The target was the sulfur reduction protein DsrE from Acholeplasmataceae, or possibly one domain of it. The site spanned two helical stretches and neighbouring loops, and the binder was a nanobody.

Target sequence: MKVLFHIDEISKWSLLSANIKNILKENPSLSVSVVANAEAVDLFATQISLEKNVTYFVCNNALTSRKIDKTKLVSNIEITPSGVYKILLLQEEGYKYIKP

Starting nanobody: QVQLVESGGGLVQAGGSLRLSCAASGFTISAFPMGWYRQAPGKEREFVAAIDANDGNTYYADSVKGRFTISRDNAKNTVYLQMNSLKPEDTAVYYCAVLLLYRETRELKAIYWGQGTQVTVSS

Predicted complex (target, then binder):
Amino acid sequence: MKVLFHIDEISKWSLLSANIKNILKENPSLSVSVVANAEAVDLFATQISLEKNVTYFVCNNALTSRKIDKTKLVSNIEITPSGVYKILLLQEEGYKYIKP
Amino acid sequence: QVQLVESGGGLVQAGGSLRLSCAASGFTISAFPMGWYRQAPGKEREFVAAIDANDGNTYYADSVKGRFTISRDNAKNTVYLQMNSLKPEDTAVYYCAVLLLYRETRELKAIYWGQGTQVTVSS
Repeated sequence: MKVLFHIDEISKWSLLSANIKNILKENPSLSVSVVANAEAVDLFATQISLEKNVTYFVCNNALTSRKIDKTKLVSNIEITPSGVYKILLLQEEGYKYIKP
Repeated sequence: QVQLVESGGGLVQAGGSLRLSCAASGFTISAFPMGWYRQAPGKEREFVAAIDANDGNTYYADSVKGRFTISRDNAKNTVYLQMNSLKPEDTAVYYCAVLLLYRETRELKAIYWGQGTQVTVSS
């Protein structure tokens, strides 16, 4: 099974982290991806901890519009041109969409 | 909706003490640094204190060091500011804030603000 979490608000980071931990506790073999866009991309320029074995996609359009230097992001993330398009592509690959 | 609600303000004599509380709803504070700021009439809002998310390290403006103590209770989703040895110069509206700490600049930036609570210290 494959699950996609979408985060677009900074305030949802703690809930997102808890949801990921809980779903992996229920099924440790899940493929988990996260797509961040809008204001949530700022999180990736801060001292956050990423969940292990989770793929994080950060929207480039949002980074650009918010004037965030891509070289200042946390390690182990992938920059995607458009967050919403990545969400579409992941759903075409069979990911189930969850927005916390 | 994210809300920060400050309480515990009031009128106090110089040398006295107050404890401010900041109750958060609509999000969980444990993942974020939290801070207190204040604004006196006719002045810009200024930093008072901050507490880190993980290790609980605390930071203070020089004007309040040794007198004020910031703390947090993550189970209650609440941040506190214990204010001792209050001075008339401490009179201000006190604001609770959710902070981000940017990695390279080490800048603390307030992203959510409370409505504020008035602290008045009479001489």

Numbering runs sequentially along each chain, not by an antibody scheme. All structures and all shifts in binding were computed, not measured. Each mutant was made from, and compared with, the best design so far, called the reference.

At the start, the nanobody's CDR1 loop laid Phe27 against target Ser11 and Phe32 against target Ile10 and Leu43. Its CDR3 loop ran past target Glu39, Asp42, Ala45 to Gln47, and Lys72 to Val74.

The first mutant combined arginine 103 to histidine with arginine 106 to proline, both in CDR3, and was predicted to impair binding. Arg103 had formed a backbone-to-backbone hydrogen bond with target Ala45, lain along Ala45, Thr46, Gln47 and Val74, and hydrogen-bonded to the Leu73 backbone. Arg106 had only grazed target Gln47. The mutant could not be placed reliably, so either a shorter side chain at 103 or a proline-stiffened loop might have been responsible.

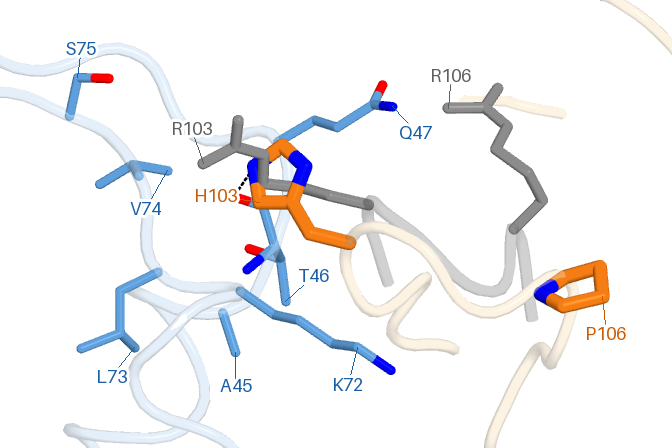
Arginine 103 to histidine and arginine 106 to proline near target Ala45 to Gln47 and Lys72 to Ser75, with old side chains gray, new ones orange and target residues blue. Dashes in these pictures mark polar contacts in a single prediction; only those that persist from model to model count as bonds in the text.

Leucine 101 to threonine with arginine 103 to glutamate was a predicted loss for binding. Leu101 had merely brushed target Thr46 and Gln47, while the change at 103 reversed the charge of a well-engaged residue. That made glutamate the likelier cause, but no dependable pose emerged and the changes were not separated.

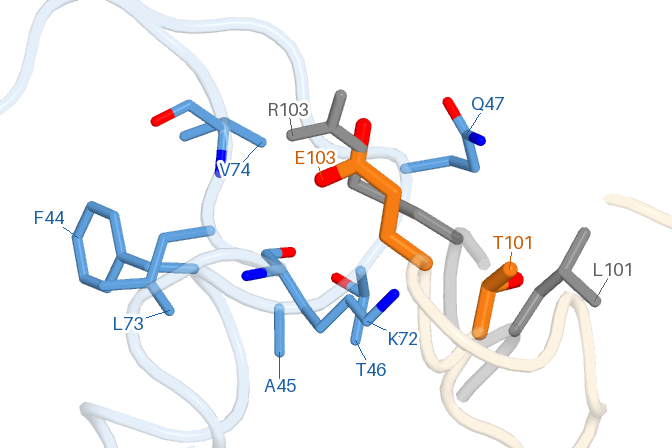
Leucine 101 to threonine and arginine 103 to glutamate, laid onto the earlier pose near target Ala45 to Gln47 and Val74.

For phenylalanine 32 to isoleucine with leucine 101 to valine, the expected effect on affinity was detrimental. Phe32 had rested on target Ile10 and Leu43, and Leu101 was peripheral. Both replacements branch close to the backbone, which might have altered the loops, though the docking was too uncertain to tell.

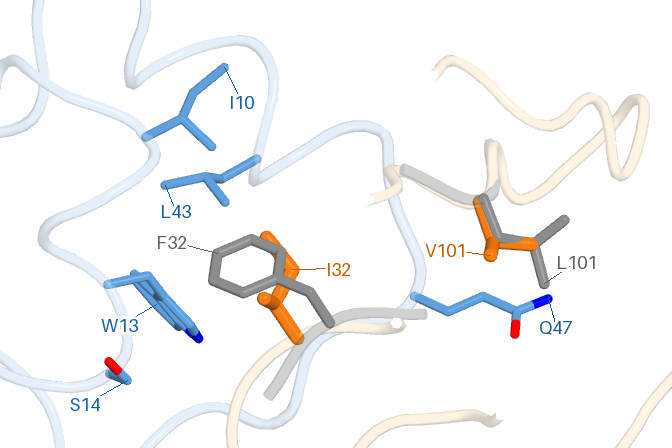
Phenylalanine 32 to isoleucine and leucine 101 to valine, with target Ile10, Leu43 and Gln47.

In the mutant carrying arginine 103 to methionine and glutamate 104 to alanine, the modelled interaction was strengthened. Met103 kept the backbone bond to target Ala45 and arginine's packing partners, and now packed against Leu73 instead of hydrogen-bonding to it. Ala104 still touched target Lys72. Nearby, binder Tyr102 settled against target Asp42, while binder Leu100 left Ile10. Methionine plausibly offered arginine's flexible reach without a charge to desolvate, although the credit belonged to the pair. This mutant became the reference.

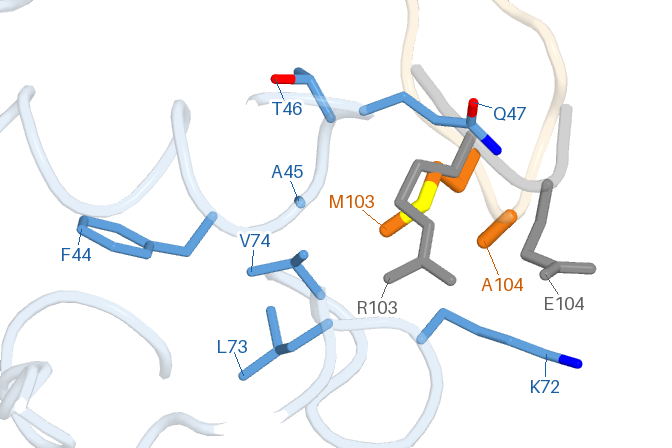
Arginine 103 to methionine and glutamate 104 to alanine beside target Ala45 to Gln47 and Lys72 to Val74.

Threonine 28 to proline and phenylalanine 32 to methionine, placed together in CDR1, left predicted binding about where it was. Thr28 had packed against target Ser14 and Phe32 against Ile10 and Leu43; Pro28 only skimmed Ser14, and Met32 only skimmed Ile10. Binder Leu100 regained Ile10, perhaps compensating. Neither change was kept.

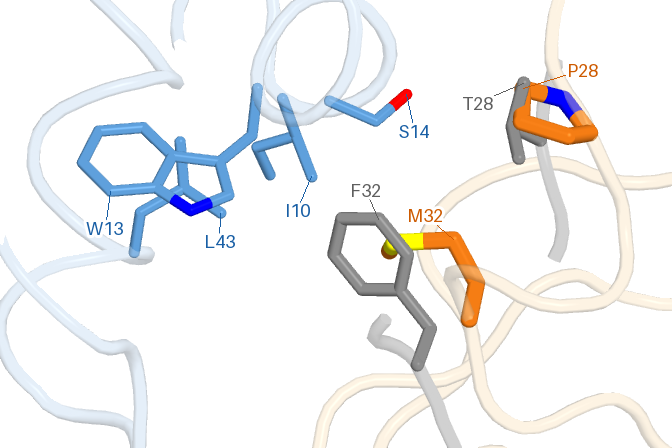
Threonine 28 to proline and phenylalanine 32 to methionine, with target Ile10, Trp13, Ser14 and Leu43.

The model indicated that tyrosine 112 to aspartate, in CDR3, weakened the interface. The ring had lain on target Ser11, whereas Asp112 hydrogen-bonded to Ser14 and the whole nanobody shifted. Binder Val2 met target Ser14 and Leu15, Thr28 left Ser14, and Phe32 traded Ile10 and Leu43 for Trp13. The new contacts apparently did not repay those lost, and a carboxylate may also have been unwelcome near target Glu39.

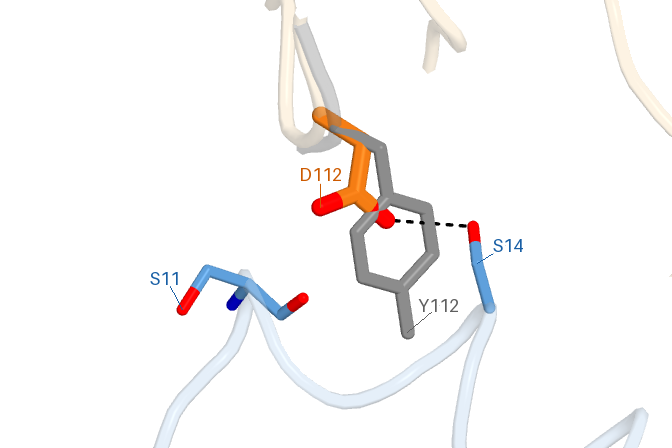
Tyrosine 112 to aspartate near target Ser11 and Ser14, with the old binder laid onto the new pose.

Introduced together, leucine 101 to valine and tyrosine 102 to tryptophan were predicted to impair binding severely. Leu101 had made only glancing contact, but Tyr102 had hydrogen-bonded to target Asp42 and packed against Asp42 and Ala45. No trustworthy pose remained. Tryptophan is bulkier and lacks the hydroxyl, a plausible explanation, though valine may have contributed.

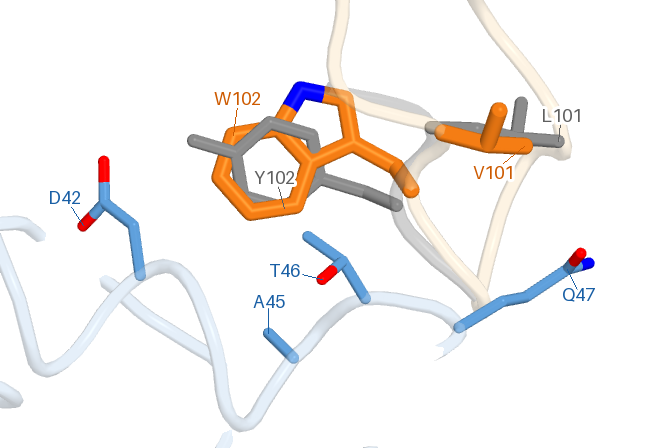
Leucine 101 to valine and tyrosine 102 to tryptophan beside target Asp42 and Ala45 to Gln47.

Methionine 103 to phenylalanine was a computed loss for binding. Phe103 retained the backbone bond and all of methionine's neighbours, and even added target Lys72, so the contacts did not explain the result. A rigid ring may simply have fitted between the target's loops less comfortably than a flexible chain.

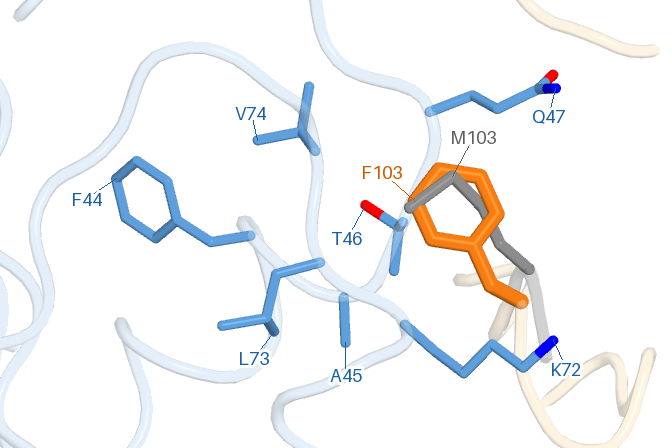
Methionine 103 to phenylalanine among target Ala45 to Gln47 and Lys72 to Val74.

For isoleucine 111 to valine, in CDR3, the expected effect on affinity was beneficial. Both side chains packed on target Ile10, and the differences lay around them. Binder Leu100 regained Ile10, and Tyr112 gained a hydrogen bond to the target Ser11 backbone and packing against Glu39, while Thr28 left Ser14 and Phe32 left Leu43. Removing one methyl group seemingly let CDR3 sit closer. Val111 was carried into the new reference.

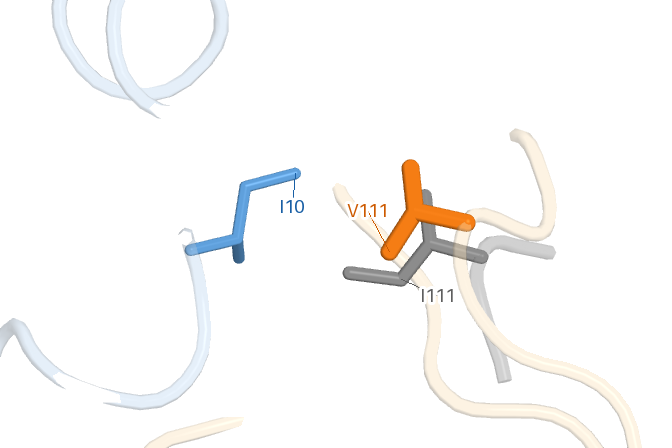
Isoleucine 111 to valine against target Ile10.

With alanine 31 to phenylalanine and leucine 101 to arginine, the modelled interaction was strengthened. In CDR1, Ala31 had scarcely reached target Ser14, whereas Phe31 packed against Trp13 and Ile48, hydrophobic partners well suited to a ring. Arg101, like leucine, only brushed target Ala45 and Thr46. The contacts pointed to Phe31, though it was not tested alone, and both changes entered the reference.

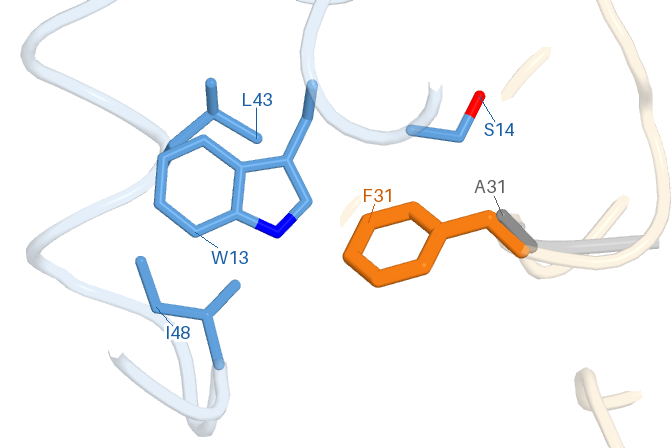
Alanine 31 to phenylalanine, with target Trp13, Ser14, Leu43 and Ile48.

Tyrosine 102 to histidine with valine 111 to phenylalanine shifted predicted binding very unfavorably, and the nanobody had no convincing placement. Histidine might have been too short to reproduce tyrosine's hydrogen bond to target Asp42, and phenylalanine might have crowded target Ile10, where valine had sufficed. Either could have accounted for the drop.

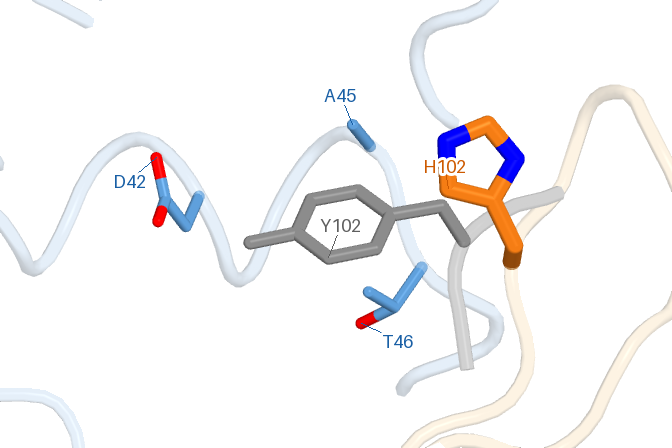
Tyrosine 102 to histidine beside target Asp42, Ala45 and Thr46.

According to the model, phenylalanine 32 to tryptophan greatly weakened the interface. Trp32 kept phenylalanine's contacts with target Ile10 and Ser11 and added Trp13 and Leu43, while binder Phe27 lost Ser11. The larger ring may have displaced its neighbours in CDR1, but the contacts hardly explained so large a loss. As at position 103, touching more of the target did not mean fitting it better.

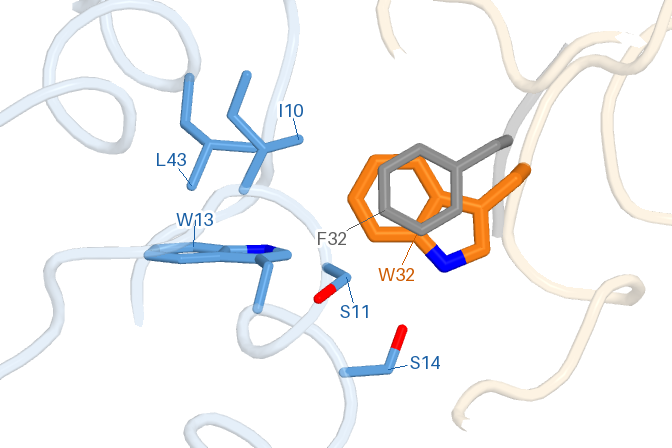
Phenylalanine 32 to tryptophan among target Ile10, Ser11, Trp13 and Leu43.

On its own, leucine 100 to glycine was predicted to impair binding severely. This CDR3 leucine had bridged target Ile10, Asp42 and Thr46, linking both helical stretches of the site. With glycine no reliable pose was found, probably because the packing was gone and the loop had more freedom.

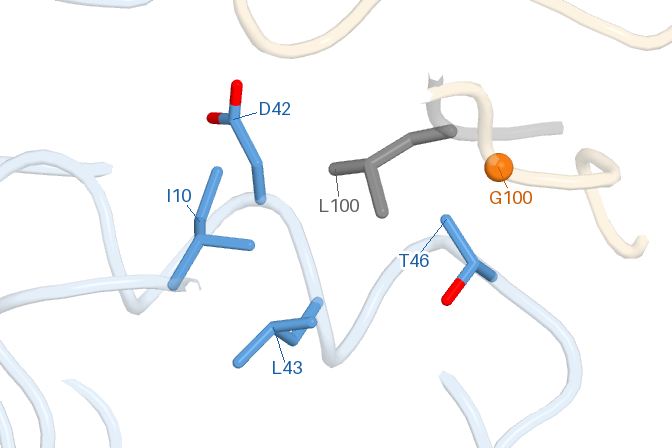
Leucine 100 to glycine, with target Ile10, Asp42, Leu43 and Thr46.

Methionine 103 to arginine with valine 111 to isoleucine, restoring two starting residues, was a large predicted loss for binding. Each kept its predecessor's contacts, but binder Leu100 lost target Asp42, and Tyr112 lost both its packing on Ile10 and its hydrogen bond to that residue's backbone. This fitted the idea that the larger residue at 111 held CDR3 away, although arginine could have shared the blame.

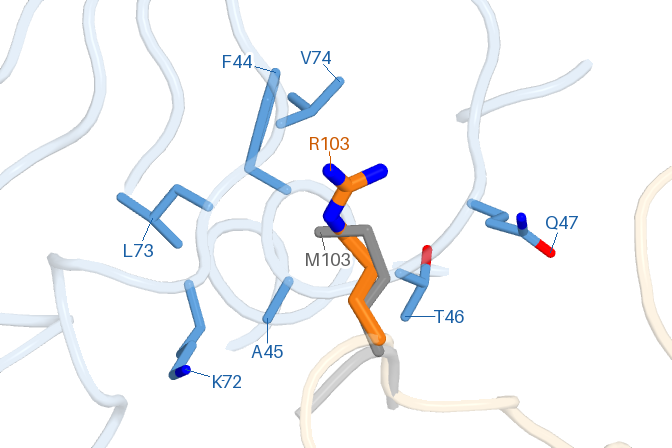
Methionine 103 to arginine beside target Ala45 to Gln47, Leu73 and Val74.

For leucine 100 to arginine, the expected effect on affinity was strongly detrimental, and the nanobody could not be positioned with confidence. Leucine's partners had included acidic target Asp42, yet a positive charge did not help. Together with the glycine result, this suggested that the space beside target Ile10 and Thr46 called for compact hydrophobic packing.

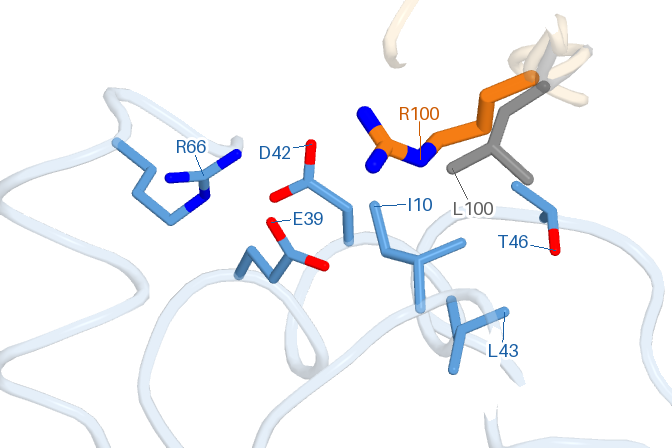
Leucine 100 to arginine, laid onto the earlier pose near target Ile10, Glu39, Asp42 and Thr46.

In the mutant with phenylalanine 31 to glycine and methionine 103 to arginine, the modelled interaction was weakened. Gly31 made no lasting contact, forfeiting target Trp13 and Ile48. Arg103 kept the backbone bond to target Ala45 but exchanged packing on Gln47 and Leu73 for hydrogen bonds to Gln47 and the Lys72 backbone. These polar contacts apparently did not offset the lost packing, though each change's share was unknown.

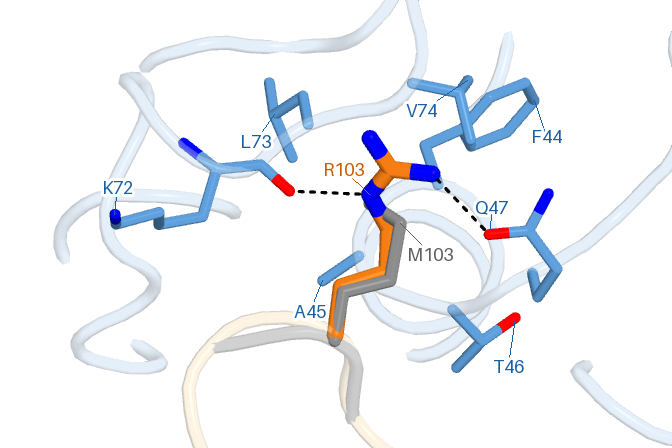
Methionine 103 to arginine among target Ala45 to Gln47 and Lys72 to Val74.

The best design overall was therefore the standing reference, with alanine 31 to phenylalanine, leucine 101 to arginine, arginine 103 to methionine, glutamate 104 to alanine and isoleucine 111 to valine. It was predicted to bind far better than the start, with moderate confidence in its interface.

Final nanobody: QVQLVESGGGLVQAGGSLRLSCAASGFTISFFPMGWYRQAPGKEREFVAAIDANDGNTYYADSVKGRFTISRDNAKNTVYLQMNSLKPEDTAVYYCAVLLRYMATRELKAVYWGQGTQVTVSS

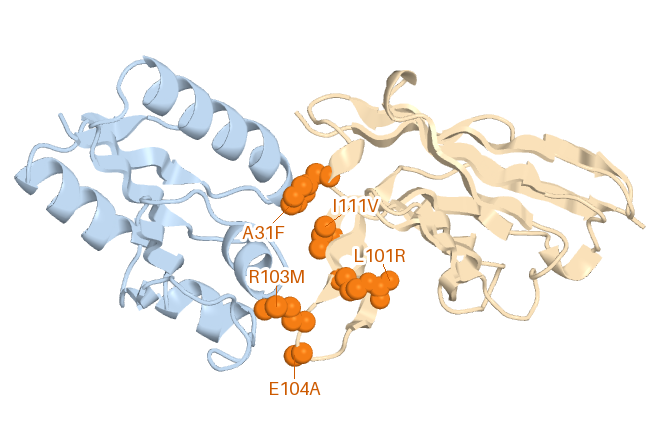
The final complex, with the target pale blue, the nanobody pale orange and side chains that differ from the start as orange spheres.

The predictions favored a binder that packed closely around target Ile10, with leucine at 100, a small valine at 111 and a side chain no larger than phenylalanine at 32. They favored tyrosine at 112, against target Ser11 and Glu39, and flexible, uncharged methionine at 103, lying between the target's loops and backbone-bonded to Ala45. On evidence from paired changes only, they also favored tyrosine at 102 to hydrogen-bond with target Asp42, and a ring at 31 to cover Trp13 and Ile48. Binder positions 101 and 104 contributed little contact. The choices to avoid were glycine or arginine at 100, aspartate at 112, and extra bulk at 32, 103 or 111, even where it reached more of the target.